Designing a minibinder for an Actinokineospora anti-sigma factor antagonist

An exposed beta strand poses a mixed chemical problem: its backbone offers hydrogen bonds, while the hydrophobic and charged side chains around it call for different partners. The target, an anti-sigma factor antagonist from Actinokineospora, presents such a site, and a 65-residue minibinder meets it with a strand, a helix and nearby loops.

Target sequence: MSAEPARLVVSHLAAVDGGHTVVLDGELDYQTAPDFVAVLDEIPVDDGARVDLDLAAVPFCDSAGIAALVRAYQLVNKGQGKLRVVAMDPRVRRTLELTGLAQLFTQP

Starting binder: MSKEVLEVLIYSSRGRLRIYRAPDGSLELAFYPKDRDDPRYYLPIREPSVDLLELVREIARKLRA

Predicted starting complex, target first:
Amino acid sequence: MSAEPARLVVSHLAAVDGGHTVVLDGELDYQTAPDFVAVLDEIPVDDGARVDLDLAAVPFCDSAGIAALVRAYQLVNKGQGKLRVVAMDPRVRRTLELTGLAQLFTQP
Amino acid sequence: MSKEVLEVLIYSSRGRLRIYRAPDGSLELAFYPKDRDDPRYYLPIREPSVDLLELVREIARKLRA
């Protein structure tokens, strides 16, 4: 056990049909948001990408984390794609509702 | 029905992992040190019935442990 535990793990699953799933596990905050943004920048979104974002294992998200989520939405939308948040911790969902941003991400 | 996955990339402060299908049809897990494109370590995955999403979640938990 020579390496320190990660505070955030970002997993990108690229499907054969061109869909993308991004799973976040851990805290999304000022210190970790850049790692999430770096992964977003590598997804090819110019051709109408479908991106599913799984936040179920994200128990905490500060203002920098929220800004990164808005950036993800804007980046995918600019490429004529669709970003969906397919799962999230109730505490993070509550925060998005209180800030008026839930409609960007929670489209059943 | 499971989604067909072409490739998985897992990013953390401990390095990057890639899961992909090797030429023999098996899944391989490769470890990539930070800021490098050449792998340092390979592990074959011989259990094709394992759900990749569940495997990804297990790997993430270990990276955060």

All structures and outcomes here are computed, so they are plausible predictions that no experiment has checked. Mutations are always in the binder, and each design is built from and compared with the working design, the best so far.

Design 1. Binder Arg64 forms a salt bridge with target Asp25 and lies against Ala6, Val9 and Gly26. Binder Lys3 has no steady partner, and Ala65 grazes target Pro5. What do Lys3Tyr, Arg64Ile and Ala65Thr do? Result: The predicted effect is negative. Tyr3 reaches target Ala15 and Thr65 adds nothing, while Ile64 keeps only packing against target Val9 and Asp25. The lost salt bridge is a likely cost.

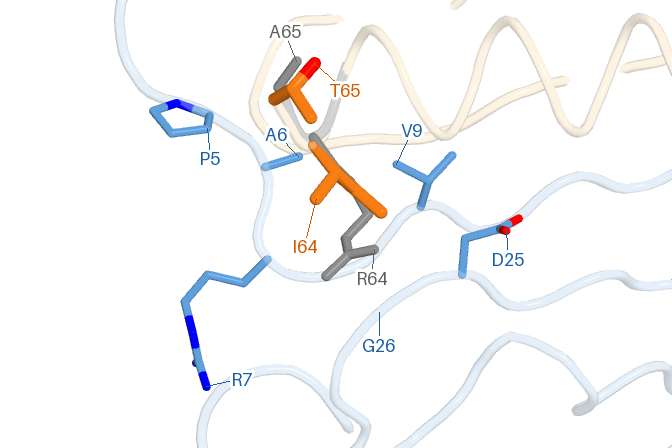
Arg64Ile and Ala65Thr near target Pro5, Val9 and Asp25, with old side chains gray, new ones orange and target residues blue. Here and below, any dashes link polar atoms that lie close in one sampled model; the description keeps to bonds found in a majority of the models.

Design 2. Binder Leu6 pairs its backbone with target Ala14 and touches Val16, while binder Arg14 rests on target Pro5 and Ala6. How do Leu6Phe and Arg14Met fare alongside Arg64His at the salt bridge? Result: The predicted effect is strongly negative, and the binder cannot be placed reliably. Short, mostly neutral histidine probably replaces arginine poorly, but any of the three could be responsible.

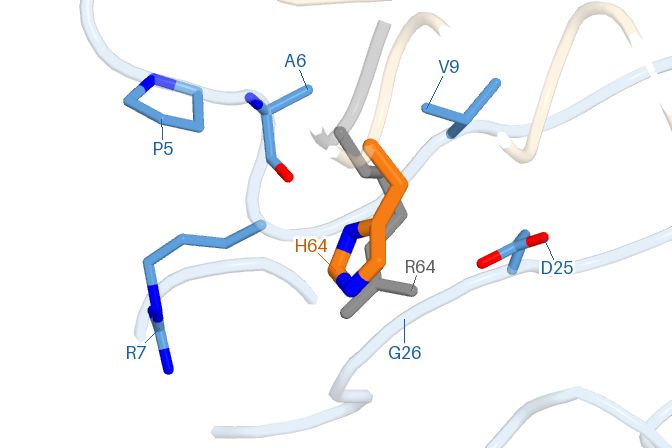
Arg64His beside target Val9, Asp25 and Gly26.

Design 3. Binder Glu4 makes a backbone hydrogen bond with target Val16, against which binder Leu6 also lies. What follows from Glu4Asp and Leu6Lys? Result: The predicted effect is neutral, and neither is kept. Both backbone bonds survive, Lys6 shifts its packing to target Ala14, and binder Ser12 and Val56 meet target Val9 and Leu13, respectively. Pairing through the backbone may explain the tolerance.

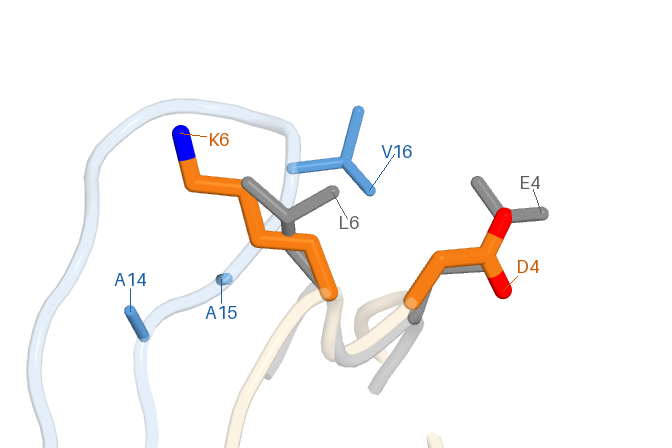
Leu6Lys and Glu4Asp along target Ala14, Ala15 and Val16.

Design 4. Binder Leu9 pairs its backbone with target His12, and Arg14 leans on target Pro5 and Ala6. What about Leu9Met with Arg14Tyr? Result: The prediction is essentially unchanged, so the starting design stays. Met9 keeps the pairing. Tyr14 trades packing for a hydrogen bond to the backbone of target Glu4, and binder Arg64 gains one to that of target Arg7. Gains and losses may cancel.

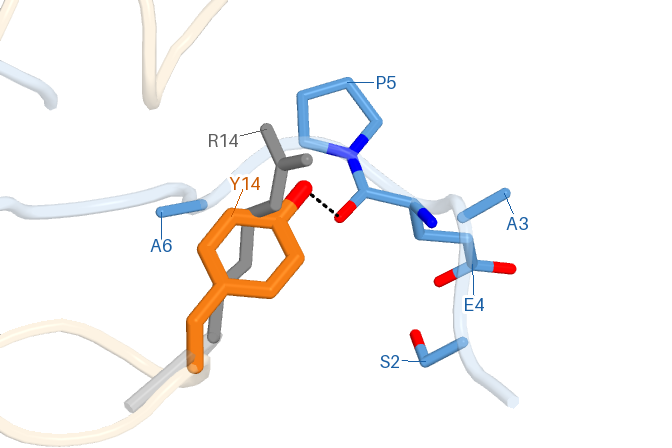
Arg14Tyr near target Glu4, Pro5 and Ala6.

Design 5. Binder Leu63 covers target Val9 and shares a backbone bond with target Ala6, while Leu6 lies on target Val16. What comes of Leu6Phe with Leu63Ala? Result: A large negative effect is predicted, with no dependable binding arrangement. Alanine may leave target Val9 uncovered, although Leu6Phe, shared with design 2, is also suspect.

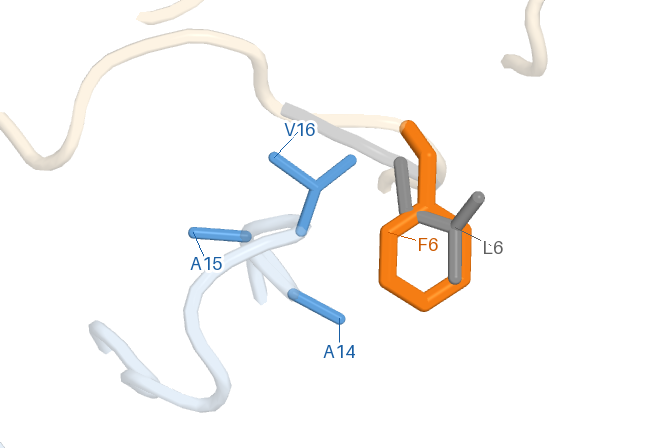
Leu6Phe beside target Ala14, Ala15 and Val16.

Design 6. Binder Lys3 lacks a lasting contact, Leu9 pairs with target His12, and Ala65 skims target Pro5. How do Lys3Arg, Leu9Arg and Ala65Gln compare? Result: The predicted effect is positive, and all three enter the working design. Arg3 forms a salt bridge with target Asp17, while the other two positions keep their contacts. The new charge pair is the likeliest contributor, though it is not tested alone.

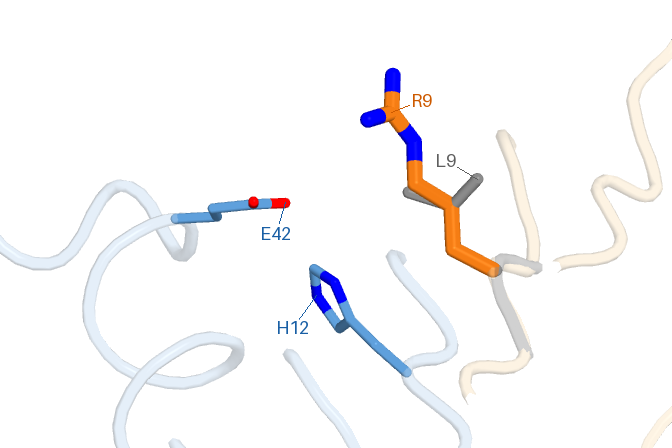
Leu9Arg near target His12 and Glu42.

Design 7. Binder Glu4 sits against target Val16, and Ser12 brushes target Ala6, Leu8 and Val9. What happens with Glu4Met and Ser12Thr? Result: The pair has a strongly negative predicted effect. Met4 preserves the old contacts, but Thr12 has no steady partner and binder Arg14 loses target Pro5 and Ala6. Branched threonine may reshape this binder loop, and losing the charge at position 4 may also matter.

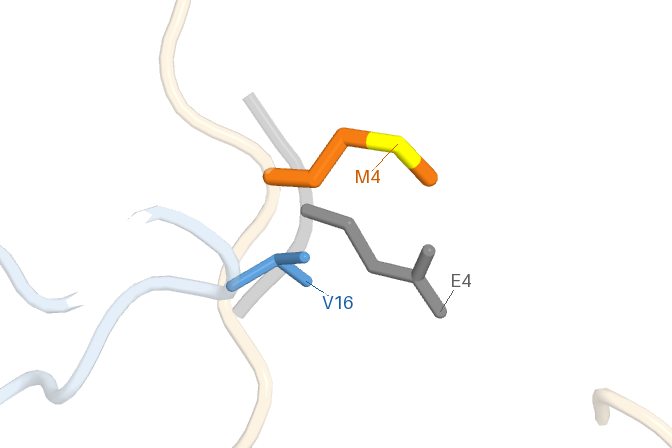
Glu4Met against target Val16.

Design 8. Binder Val5 now lightly touches target Ala14 and Ala15, Val8 rests on target Leu13, and Arg9 pairs with target His12. What do Val5Glu, Val8Glu and Arg9His bring? Result: The predicted effect is sharply negative, and no reliable complex emerges. One plausible cause is the cost of stripping water from Glu8 to set it against a leucine.

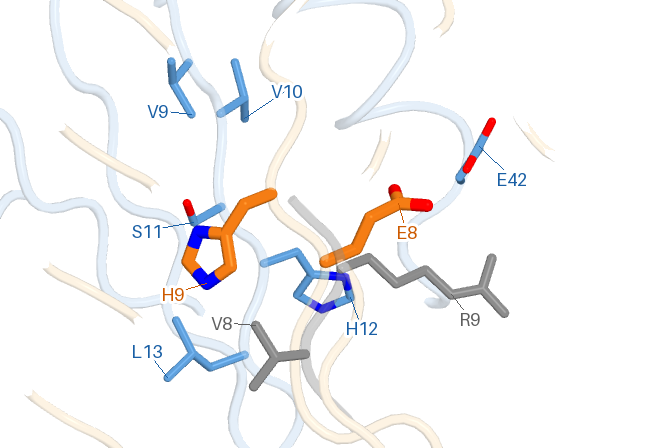
Arg9His and Val8Glu, overlaid on the earlier design's pose, near target His12, Leu13 and Glu42.

Design 9. Binder Tyr11 pairs with target Val10, touches Val39 and hydrogen-bonds to Glu42. Binder Arg57 forms a salt bridge with target Asp54, and Val5 makes only glancing contact. How do Val5Phe, Tyr11Arg and Arg57Leu fare? Result: Their predicted effect is strongly negative, leaving the binder's position uncertain. Removing an aromatic contact and a salt bridge together probably costs too much.

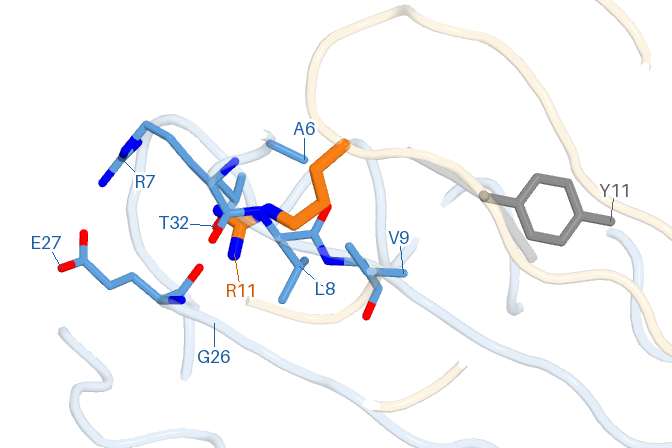
Tyr11Arg, overlaid on the earlier design's pose, with target Leu8, Val9, Glu27 and Thr32.

Design 10. Binder Glu4 contacts target Val16, and Gln65 scarcely reaches target Pro5. What is expected of Glu4Val with Gln65Tyr? Result: The predicted effect is large and negative, with no trustworthy placement. The old contacts do not explain so large a change.

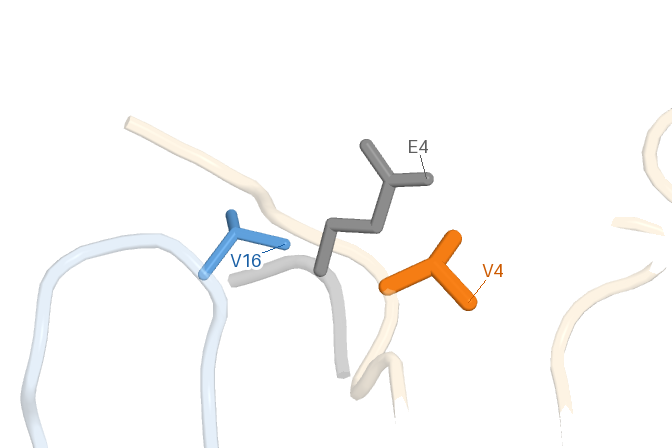
Glu4Val next to target Val16.

Design 11. Binder Val5 grazes target Ala14 and Ala15, while Leu43 has no steady target contact. What do Val5Tyr and Leu43Gly change? Result: A positive effect is predicted, and both join the working design. Tyr5 spreads over target Leu13, Ala14, Ala15 and Thr21, hydrogen-bonding to the threonine, and binder Leu53 gains contact with target Leu13. A ring tipped with a hydroxyl seems suited to this partly polar patch, though Gly43, still without a partner, could help indirectly.

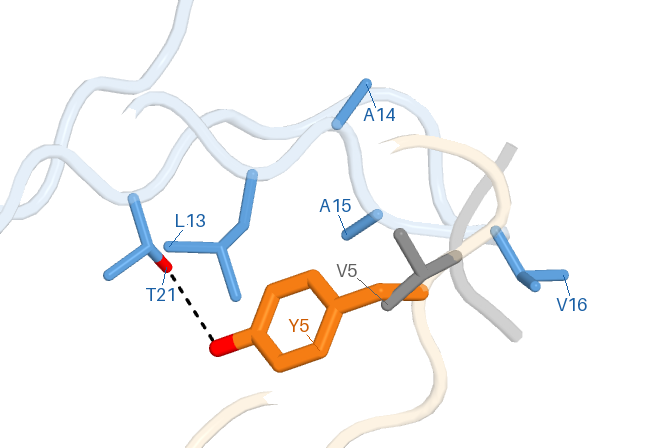
Val5Tyr among target Leu13, Ala14, Ala15 and Thr21.

Design 12. Binder Leu6 and Glu7 both make backbone bonds with target Ala14, and Leu53 touches target Leu13. What follows from Leu6Glu, Glu7Asp and Leu53Tyr? Result: Little change is predicted, and the working design stands. The backbone bonds persist, and Glu6 still lies on target Val16. Tyr53 leaves target Leu13 for Thr21 and Val23 and hydrogen-bonds to target Asp54, apparently an even exchange.

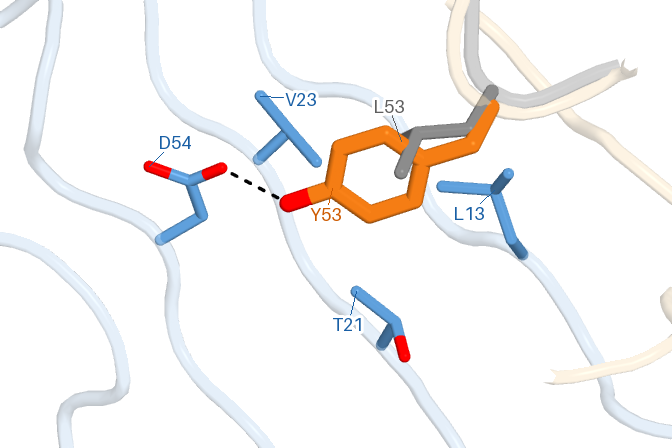
Leu53Tyr near target Leu13, Thr21, Val23 and Asp54.

Design 13. Neither binder Ala22, in the second strand, nor Lys34, in a loop, steadily touches the target. What do Ala22Ile and Lys34Pro do? Result: The predicted effect is positive, so both are carried forward. Neither gains a target contact that would explain it. Isoleucine favors strands and proline stiffens loops, so they may steady the binder's fold.

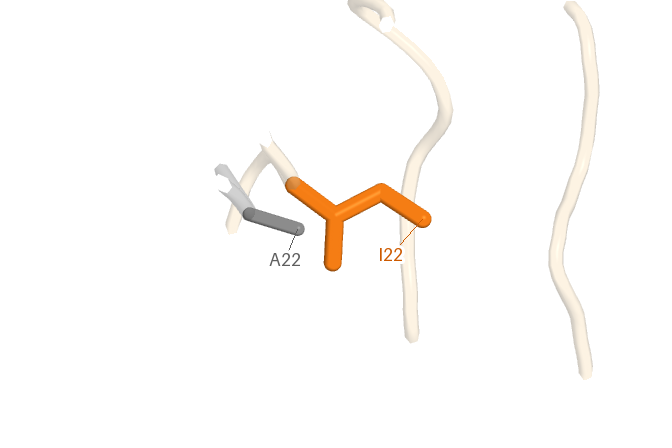
Ala22Ile, with no target residue near enough to draw.

Design 14. Binder Tyr5 covers the patch around target Leu13 and Thr21, and Glu7 pairs with target Ala14. How does Tyr5Val with Glu7Asp turn out? Result: Together they have a negative predicted effect. Val5 touches only target Leu13, and binder Arg3 loses a hydrogen bond to target Thr21 and a salt bridge to target Asp52, both present in the working design. Asp7 keeps its pairing and is tolerated in design 12, which points to the missing tyrosine.

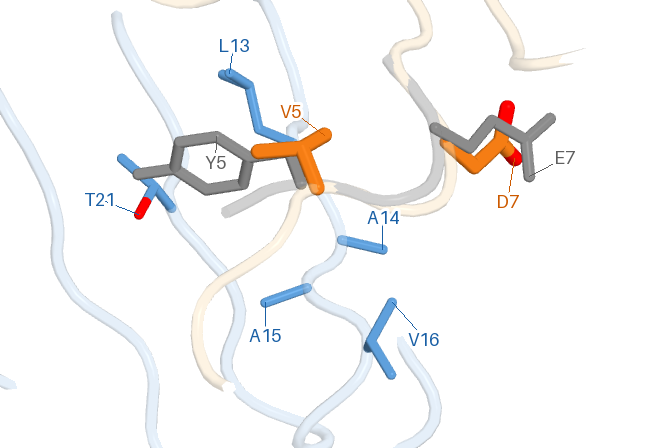
Tyr5Val and Glu7Asp beside target Leu13, Ala14 and Thr21.

Design 15. Binder Ala60 and Arg64 both lie against target Val9 and Asp25, the arginine supplying the salt bridge, while binder Ser13 skims target Pro5 and Ala6. What about Ser13Ile, Ala60His and Arg64Asn? Result: The predicted effect is strongly negative, and the complex has no dependable geometry. Histidine may crowd the helix contact, and asparagine cannot replace arginine's charge.

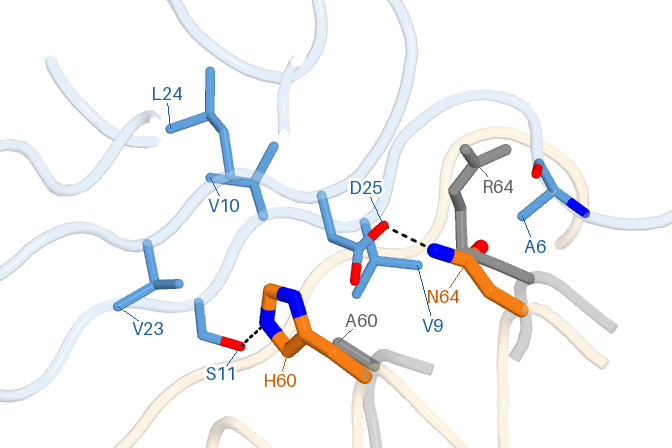
Arg64Asn and Ala60His near target Ala6, Val9 and Asp25.

Design 16. Binder Tyr5 lies across target Leu13 through Ala15 and bonds to target Thr21, while Ile10 brushes target Val9, Val10 and Ser11. What comes of Tyr5Asp and Ile10Asp? Result: A large negative effect is predicted, without a reliable placement. Aspartate cannot match the ring's packing and is a poor strand former, so both mutations may hurt.

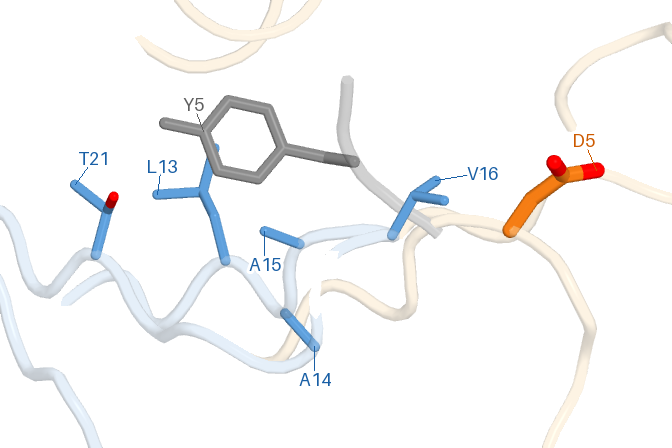
Tyr5Asp, overlaid on the earlier design's pose, near target Leu13, Ala15 and Thr21.

Design 17. Binder Ser12 lightly meets target Ala6, Leu8 and Val9, and Val56, in the binder's helix, touches target Leu13. How do Ser12Glu and Val56Pro fare? Result: The predicted effect is severely negative, and where the binder sits is unclear. Proline probably disrupts the helix, although position 12 also changes in the unfavorable design 7.

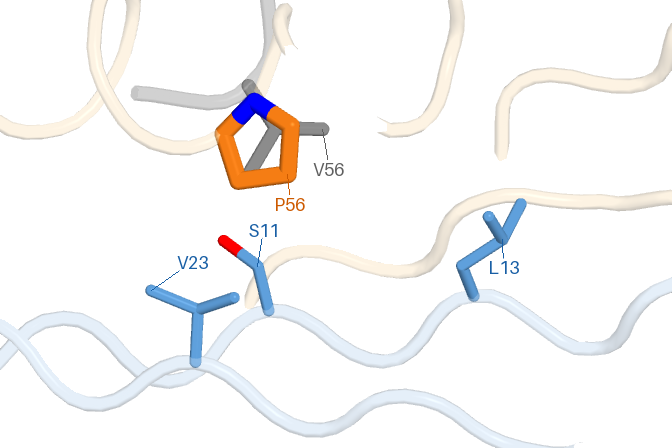
Val56Pro beside target Ser11, Leu13 and Val23.

Design 18. Binder Glu4 contacts target Val16, Val8 rests on target Leu13, and Phe31 has no steady target partner. What do Glu4Trp, Val8Ile and Phe31Met do? Result: Their predicted effect is negative. Contacts at the mutated positions are unchanged, and binder Arg9 gains a salt bridge with target Glu42. However, binder Arg3 loses target Ala15, Asp17 and Thr21, perhaps because the bulky neighboring tryptophan displaces it.

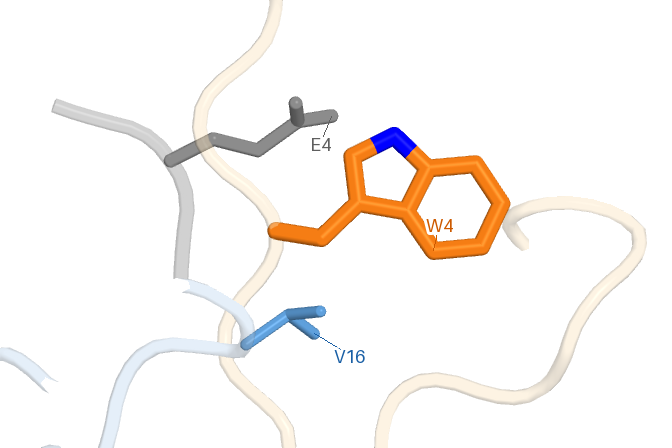
Glu4Trp against target Val16.

The best overall is design 13, which is predicted to be far better than the start and has a confidently modelled interface. It carries Lys3Arg, Val5Tyr, Leu9Arg, Ala22Ile, Lys34Pro, Leu43Gly and Ala65Gln.

Final binder: MSREYLEVRIYSSRGRLRIYRIPDGSLELAFYPPDRDDPRYYGPIREPSVDLLELVREIARKLRQ

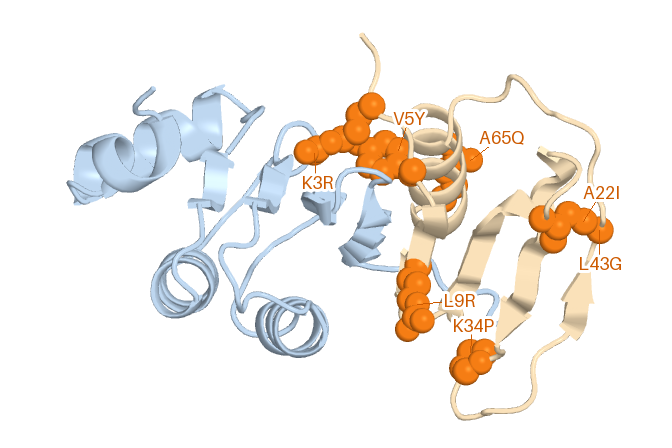
The final complex, with the target pale blue, the binder pale orange and side chains that differ from the start as orange spheres.

The predictions favor a binder whose positions 4, 6, 7, 9 and 11 pair through the backbone with the target from Val10 to Val16. Around that pairing, they favor Arg3 for target Asp17 and Asp52, Tyr5 for the patch at target Leu13 and Thr21, a small hydrophobic residue at 8 for target Leu13, and Tyr11 for target Val39 and Glu42. On the binder's helix, Leu53, Val56, a small Ala60 and Leu63 cover target Leu13 and Val9, while Arg57 and Arg64 meet target Asp54 and Asp25. Binder positions 6, 7, 9 and 53 accept some variation, and Ile22 with Pro34 appears to help from outside the interface.

The predictions disfavor acids at binder positions 5, 8 and 10, hydrophobic replacements for the acid at 4, phenylalanine at 6, larger residues at 12 or 60, proline in the helix, and loss of the arginine at 57 or 64. Each of these warnings comes from mutations made in combination, so each remains an inference.